# Nanobody mutations against a DUF2383 domain-containing protein

The target is the DUF2383 domain-containing protein from Criblamydia sequanensis.

Target sequence: MISGKETLHQALDYEISVLRELLASFFEEERALLEQNKNACGSILENRLELMKHLETCHPAVMKLTLKFAKDRKISLPKIRQISYSDSFKLLKSCLIENDVELLTQCTQIEAIIDTIVAKSDRIGQLIKNRVSLPTPPVLKPIPQEKTLPKTRVSVIGLDEKEE

Starting nanobody, numbered sequentially along the chain: QVQLQESGGGLVQPGGSLRLSCAASGSLDGVKGMGWYRQDPGKGRELVALIISEGLTLYAGSVKGRFTISRDNAKNTVYLEMSSLKPEDTAVYYCNAWKRLGGGRSKFFWGQGTQVTVSS

Predicted complex (target, then binder):
């Protein structure tokens, strides 16, 4: 019988593999922009959308397993009604002790991948902004559209919206 | 290198049941998960169910409680048991495999699809 800790490890391993492909898509987009290969960007973005759908499915399972893990260890969690994508891993990390070596390693890997995705996304935005014919980037959302910002879904796409 | 063969689709009345099968063959080392997507004409594919391990199955909200995904590891076959079918479940259903390729990369593999039609 697979333990709750092993099940969480397996779910995180799957999510890490999706995150690595997501990161790769940003490197591929940067390369395509630098080589002025606009034809490649469409397929890169379509692949990214499929990767985001995988995250939308697997990340709630990680959150449920994290909550069960904390409950089994009688760890008091803060009252969180909505949590950003990256904050969910900080929450998991807060439930771990030094003996949770595999889970701690996975959280560190995820944090590093997220940081690299954010940095690469910012660089891609600078490359696009420096071109006069730049259309509106699909991941940007105008703030004046509403008073209530998209919460979880936007954080999955851009991992975390700045100021949210 | 991963070949996926779906079967079990067909025409069924509302409230009925179907069982879809997806047999995987080829280079299966590194397959991390398998699942089912569905697609209406003119729309994108939506994830229906995903199985990562024996104890970890995930479902779209629209099918939870009605659909069950399972895997027979000896046959490398994934099943989707569909019950209480509704006309809105009408779609082409695609099997999908997510495989780790090495060097930290992974890839989706897709079947050809099988039609499920729910109508009276």
């Amino acid at each position: 019988m697979i333990s709750g800790k092993e099940t969480l490890h397996q779910a995180l391993d799957y999510e890490i593999s999706v995150l690595r492909e997501l990161l790769a898509s940003f490197f591929e987009e940067e390369r395509a922009l630098l080589e002025q290969n606009k034809n490649a960007c469409g397929s890169i973005l379509e692949n990214r959308l499929e990767l985001m759908k995988h995250l939308e499915t697997c990340h709630p399972a990680v959150m449920k397993l994290t909550l069960k893990f904390a409950k089994d260890r009688k760890i008091s969690l803060p009252k969180i009604r909505q949590i950003s994508y990256s904050d969910s891993f900080k929450l998991l990390k807060s439930c771990l002790i030094e003996n949770d070596v595999e889970l701690l390693t996975q959280c560190t890997q995820i944090e590093a991948i997220i940081d690299t995705i954010v940095a690469k996304s910012d660089r891609i935005g600078q490359l696009i902004k420096n071109r006069v014919s730049l259309p509106t980037p699909p991941v940007l959302k105008p703030i004046p559209q509403e008073k209530t910002l998209p919460k979880t879904r936007v954080s999955v796409i851009g991992l975390d919206e700045k100021e949210e | 290198q991963v070949q996926l063969q779906e079967s079990g689709g067909g025409l069924v009345q509302p409230g009925g049941s179907l069982r879809l099968s997806c047999a995987a063959s080829g280079s299966l080392d590194g397959v991390k998960g398998m699942g089912w997507y569905r697609q209406d004409p003119g729309k994108g594919r939506e994830l229906v169910a995903l199985i990562i391990s024996e104890g970890l199955t995930l479902y779209a909200g629209s099918v939870k409680g009605r659909f069950t995904i399972s895997r027979d590891n000896a046959k490398n076959t994934v099943y989707l048991e569909m019950s209480s079918l509704k006309p809105e479940d009408t779609a082409v259903y695609y099997c999908n495999a997510w495989k780790r390729l090495g060097g930290g990369r992974s890839k989706f593999f897709w079947g050809q699809g099988t039609q499920v039609t729910v109508s009276s």

All structures and binding effects here come from computed models of the complex, not from measurements.

## CDR2 and the far end of CDR3

L58W: a worse binder, by prediction. In the starting design, Leu58 of the binder's CDR2 rests against target Thr57, Cys58 and Ala61. With tryptophan there, the complex cannot be modelled reliably, so we can only infer that the ring is too bulky for this patch.

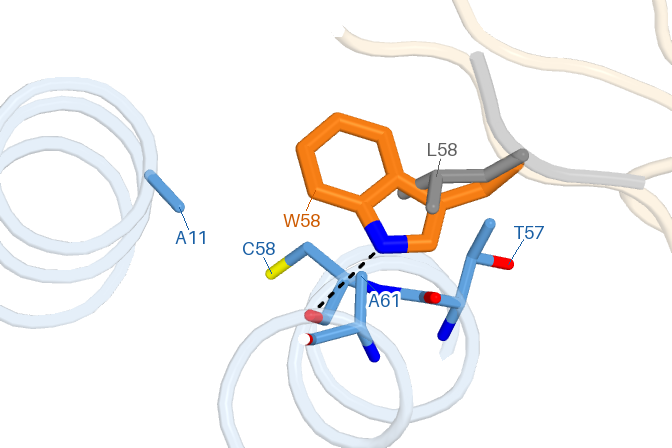
L58W with target Ala11, Thr57, Cys58 and Ala61, showing the old side chain in gray, the new one in orange and target residues in blue. The close-ups each come from a single predicted structure, whose polar contacts are dashed; only those that persist from model to model count as bonds in the text.

F108T is predicted to make the nanobody less potent at binding. Its CDR3 residue Phe108 lies against target Glu50, Leu51 and His54. The threonine variant has no dependable placement, so there are no new contacts to explain the loss.

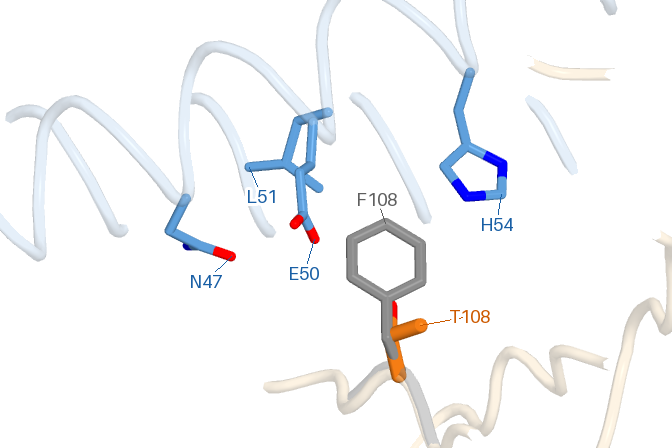
F108T laid onto the earlier design's pose, with target Asn47, Glu50, Leu51 and His54.

For S53A, the computed verdict is a loss. Ser53 in CDR2 only grazes target Gln10, yet removing its hydroxyl leaves the whole binding arrangement uncertain. So light a contact does not explain that result.

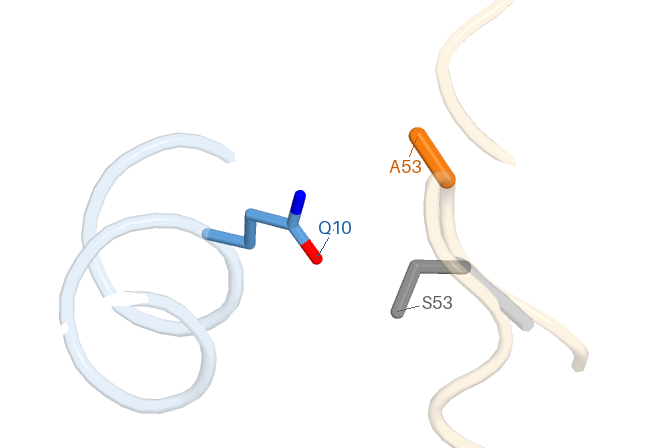
S53A superimposed on the earlier design's pose, with target Gln10.

F108R: a far better binder in the prediction, and the new running best. Arginine replaces the aromatic packing with a salt bridge to target Glu50. The nanobody also shifts, so that its Leu56 reaches target Gln10 and its Leu58 leaves target Thr57. A positive charge suits an acidic neighbour, but the repositioning may matter as much as the bridge.

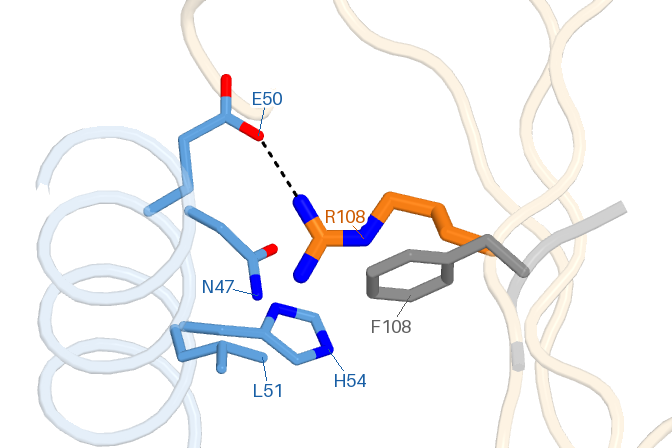
F108R with target Asn47, Glu50, Leu51 and His54.

## The loops along the target's Gln10 to Glu21 stretch

K32L renders the nanobody more potent at binding, as modelled, and joins F108R in the running best. Lys32 in CDR1 hardly reaches target Tyr14, whereas leucine settles against it. A nonpolar side chain probably makes a better partner for that ring, enough to offset the packing lost between binder Leu56 and target Gln10 and between binder Ser106 and target Glu21.

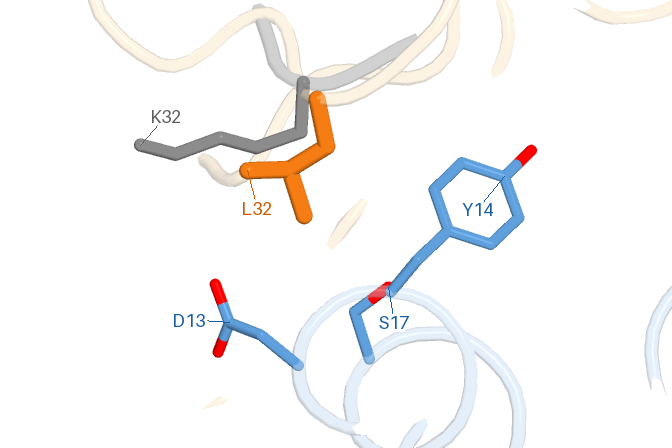
K32L with target Asp13, Tyr14 and Ser17.

For G104D, the predicted verdict is neutral, so the glycine stays. Gly104 in CDR3 skims target Arg20 and Glu21, while aspartate lies against Arg20 and forms a salt bridge with it. Binder Ile52 also picks up target Gln10, but binder Tyr37 loses its hydrogen bond to target His54. The new charge pair may only just repay the cost of shedding water.

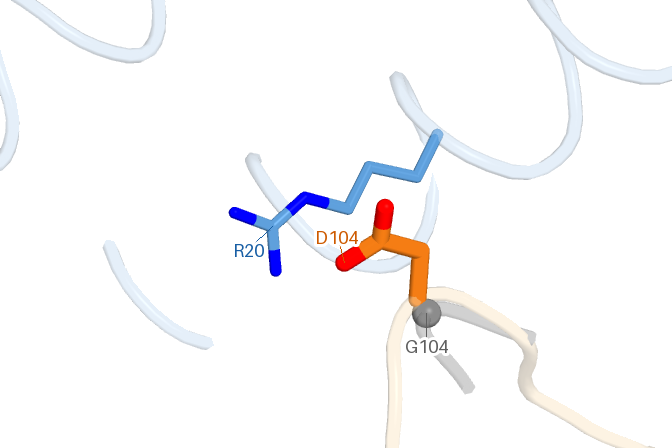
G104D beside target Arg20.

D29S: no expected change in binding. Neither aspartate nor serine at this CDR1 position keeps a consistent contact with the target, which probably explains the indifference.

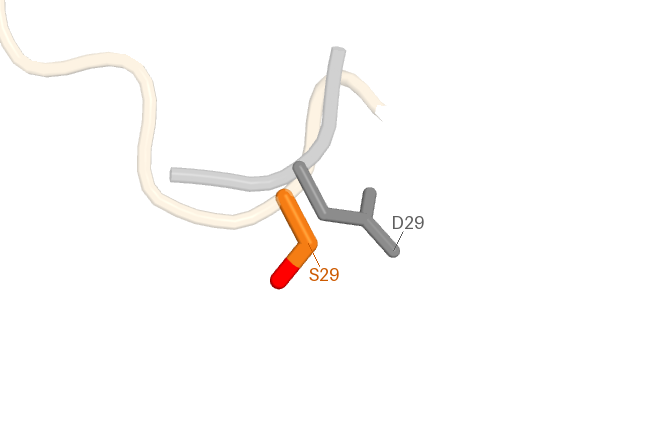
D29S, with no target residue near enough to draw.

R100H leaves the nanobody with weaker predicted binding. Arg100 in CDR3 holds target Asp13 through a salt bridge and a hydrogen bond to its backbone. Histidine, shorter and mostly uncharged, makes no lasting contact, and the bond from binder Tyr37 to target His54 also goes. Reach and charge both seem useful here.

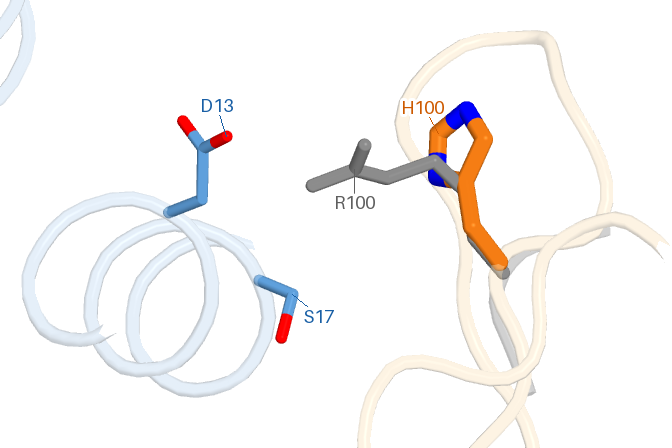
R100H with target Asp13 and Ser17.

S53A, now made on the running best carrying K32L+F108R, gets a neutral computed verdict. Here binder Ser53 hydrogen-bonds to target Gln10, and alanine trades that bond for packing against the same residue. The mutation was unfavourable in the starting design, so its effect appears to depend on the surrounding interface.

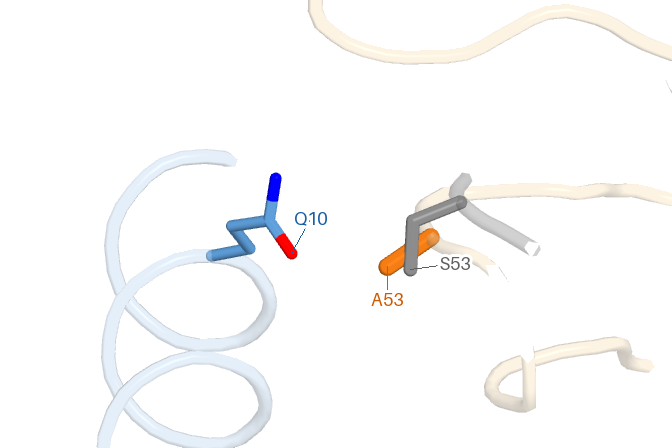
S53A beside target Gln10.

G33Y: a far worse binder, according to the model. Gly33 in CDR1 only brushes target Tyr14, while the new tyrosine presses against it and hydrogen-bonds to its backbone. The nanobody moves, however: its Leu32 and Trp98 both lose target Tyr14, and Trp98 loses its hydrogen bond to target Ser17. New contacts from binder Tyr37, Thr57 and Leu58 to target His54, Ile157 and Val154, respectively, do not compensate. The added ring seems to displace better partners.

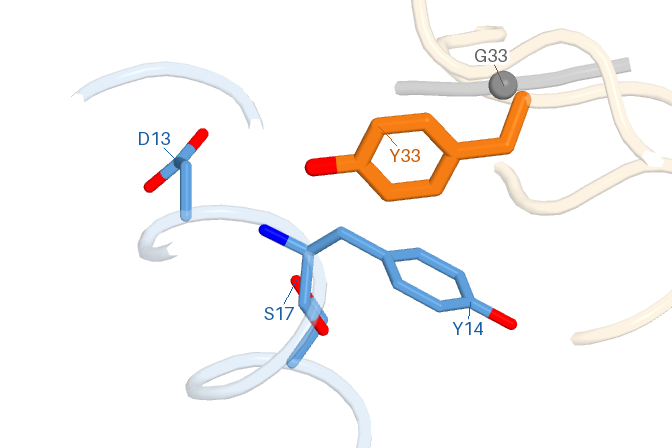
G33Y with target Asp13, Tyr14 and Ser17.

S106N is expected to render the nanobody less potent at binding. Ser106 in CDR3 hydrogen-bonds through its backbone to target Glu21. Asparagine keeps that bond, adds one to the backbone of target Ser17 and packs against both residues, while binder Tyr37 loses its bond to target His54. The contacts do not clearly explain the loss.

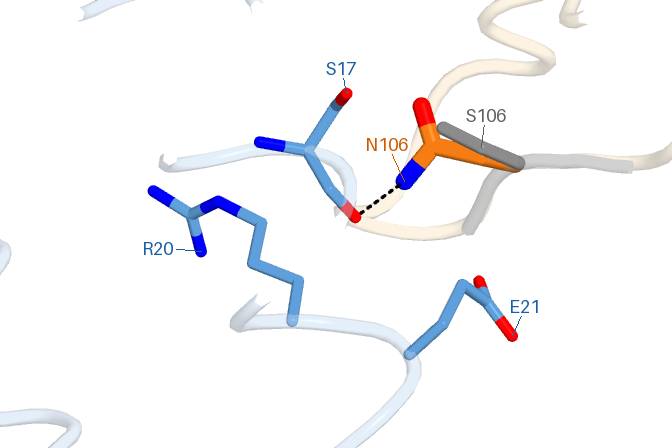
S106N with target Ser17, Arg20 and Glu21.

## The CDR2 and CDR3 flanks

For L56R, the modelled verdict is a large loss. Leu56 in CDR2 sits against target Thr7 and Ala11, and the arginine variant finds no trustworthy binding position. A long, charged side chain is presumably a poor match for these small, uncharged residues.

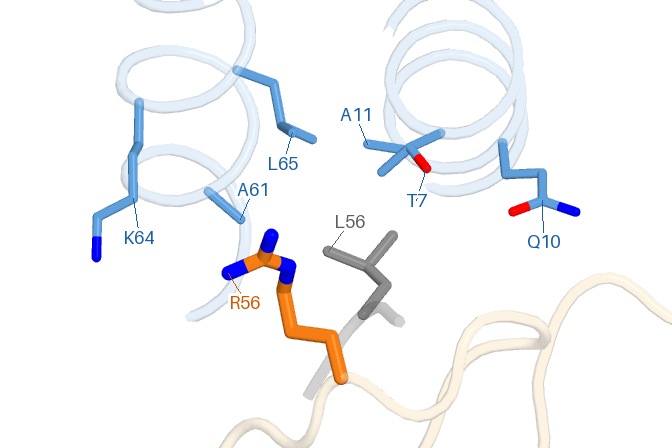
L56R with target Thr7, Gln10, Ala11, Ala61, Lys64 and Leu65.

R108S: predicted binding is about unchanged, and arginine is retained. In the running best, binder Arg108 now only skirts target Glu50, Leu51 and His54, and serine just brushes His54. Binder Trp98 gains packing with target His54, while binder Leu58 loses target Cys58. This suggests that the salt bridge is dispensable by now, and that F108R may have helped mainly by reseating the nanobody. Why threonine fared badly in the starting design remains unexplained.

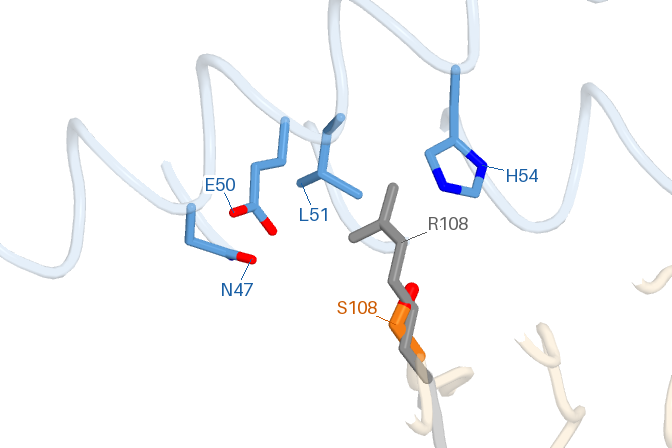
R108S with target Asn47, Glu50, Leu51 and His54.

## Around target Tyr14, Gln10 and Glu28

L32Q makes the nanobody less potent at binding in the prediction. Like leucine, glutamine lies against target Tyr14. It also hydrogen-bonds to target Asp13 and Ser17, and binder Ser106 regains its packing with target Glu21. Since leucine outperforms both lysine and glutamine, nonpolar cover for the ring seems worth more than added polar bonds.

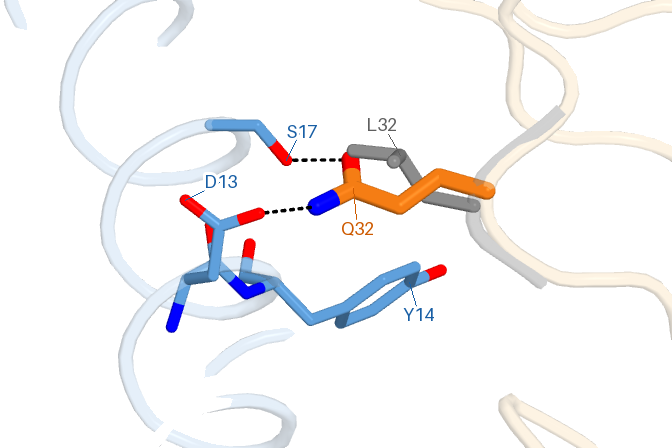
L32Q with target Asp13, Tyr14 and Ser17.

For S53W, the computed verdict is a loss. The hydrogen bond from binder Ser53 to target Gln10 disappears, and tryptophan finds no stable contact in exchange. Target His54 gains packing from binder Trp98 but loses its bond to binder Tyr37. Unlike alanine in the same background, the large ring may be unable to settle beside target Gln10.

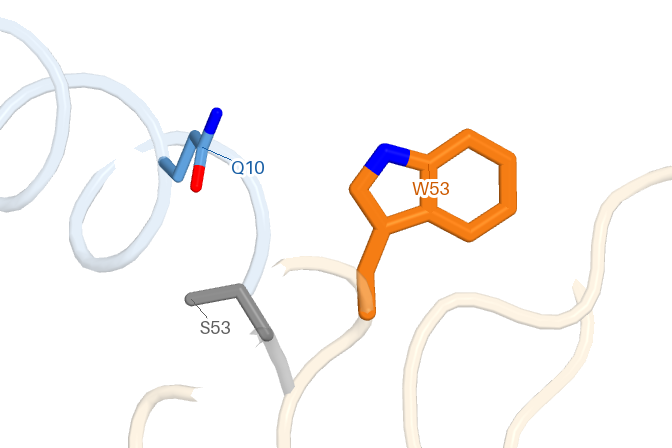
S53W with target Gln10.

R105T: a weaker binder, as predicted. Arg105 in CDR3 forms salt bridges with target Glu21 and Glu28 and lies along Glu21 and Ala24. Threonine hardly reaches Glu21, and new packing between binder Ile52 and target Gln10 does not make up the difference. This acidic patch appears to call for a long, positive side chain.

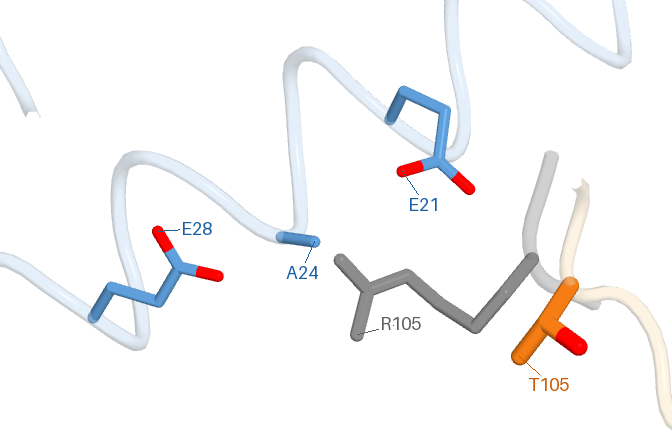
R105T with target Glu21, Ala24 and Glu28.

## CDR2 across the target helices

S53M renders the nanobody neither more nor less potent in modelled binding. Serine's hydrogen bond to target Gln10 gives way to methionine packing against target Ile2, Thr7 and Gln10. As with alanine in this background, packing seems an even trade for the bond, and serine stays.

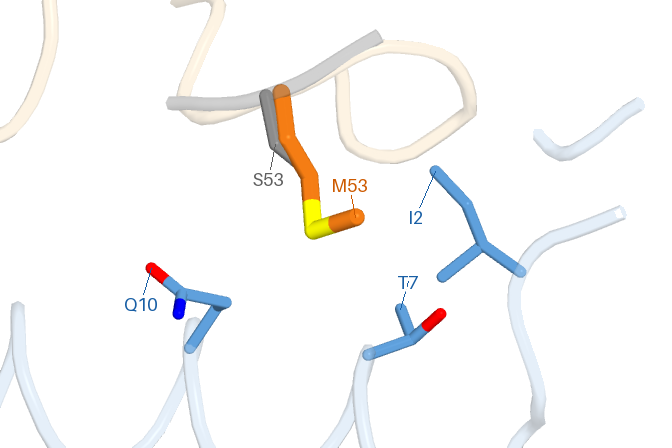
S53M with target Ile2, Thr7 and Gln10.

For L58I, the predicted verdict is a gain, and the mutation is kept. Binder Leu58 rests on target Cys58 in the running best, while isoleucine covers both Cys58 and Ala61. Binder Ile52 also gains target Gln10, although framework residues Tyr37 and Leu47 lose their contacts with target His54 and Thr57, respectively. Isoleucine has the same size as leucine but branches closer to the backbone. Together with L58W, this suggests that shape helps here where extra bulk does not.

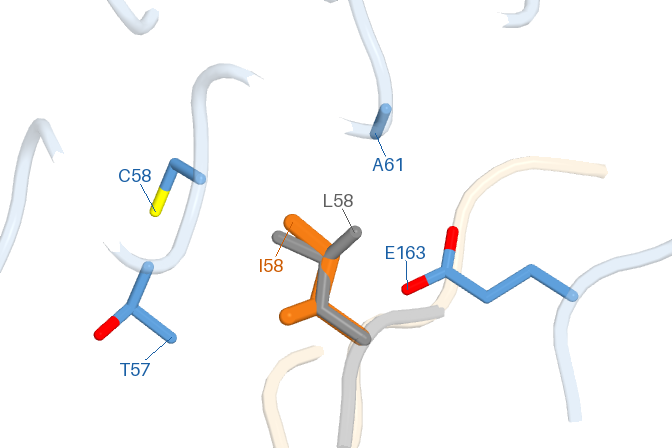
L58I with target Thr57, Cys58, Ala61 and Glu163.

## The whole interface

The best design overall is K32L+L58I+F108R. It is predicted to bind far better than the starting nanobody, and its interface is modelled with confidence.

Final sequence: QVQLQESGGGLVQPGGSLRLSCAASGSLDGVLGMGWYRQDPGKGRELVALIISEGLTIYAGSVKGRFTISRDNAKNTVYLEMSSLKPEDTAVYYCNAWKRLGGGRSKRFWGQGTQVTVSS

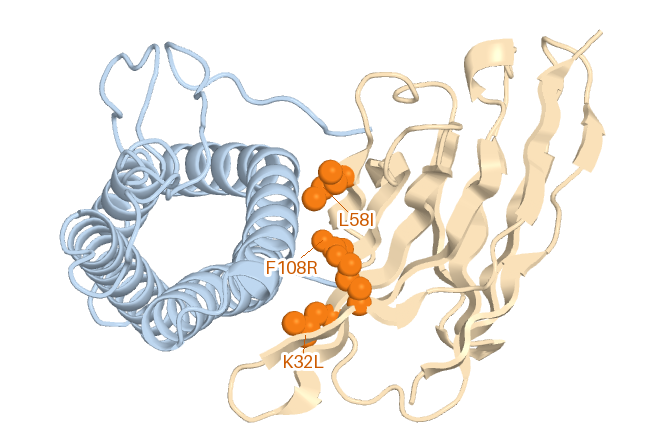
The whole final complex, with the target in pale blue, the binder in pale orange and the side chains that differ from the start as orange spheres.

The predictions favor a nonpolar cluster around target Tyr14, built from binder Leu32, Leu50, Ile52 and Trp98, with Trp98 also hydrogen-bonding to target Ser17. Of these, only position 32 was varied, so the case for the others rests on their contacts. Beside the cluster, medium-sized aliphatic side chains do best: binder Leu56 on target Ala11, and binder Ile58 on target Cys58 and Ala61.

The target's acidic residues favor long, positive partners, with binder Arg100 at target Asp13 and binder Arg105 at target Glu21 and Glu28. Serine is preferred to asparagine at binder position 106, whose backbone bonds to target Glu21. At binder position 108, arginine brings a large predicted gain over phenylalanine, though serine does about as well in the improved design. In that background, binder position 53 accepts serine, alanine or methionine, each in contact with target Gln10.

On the binder, the predictions argue against large aromatic rings at positions 33, 53 and 58, polar side chains at 32, arginine at 56, and shorter replacements for Arg100 or Arg105. Extra contacts alone are a poor guide, since several variants add hydrogen bonds or a salt bridge without improving predicted binding.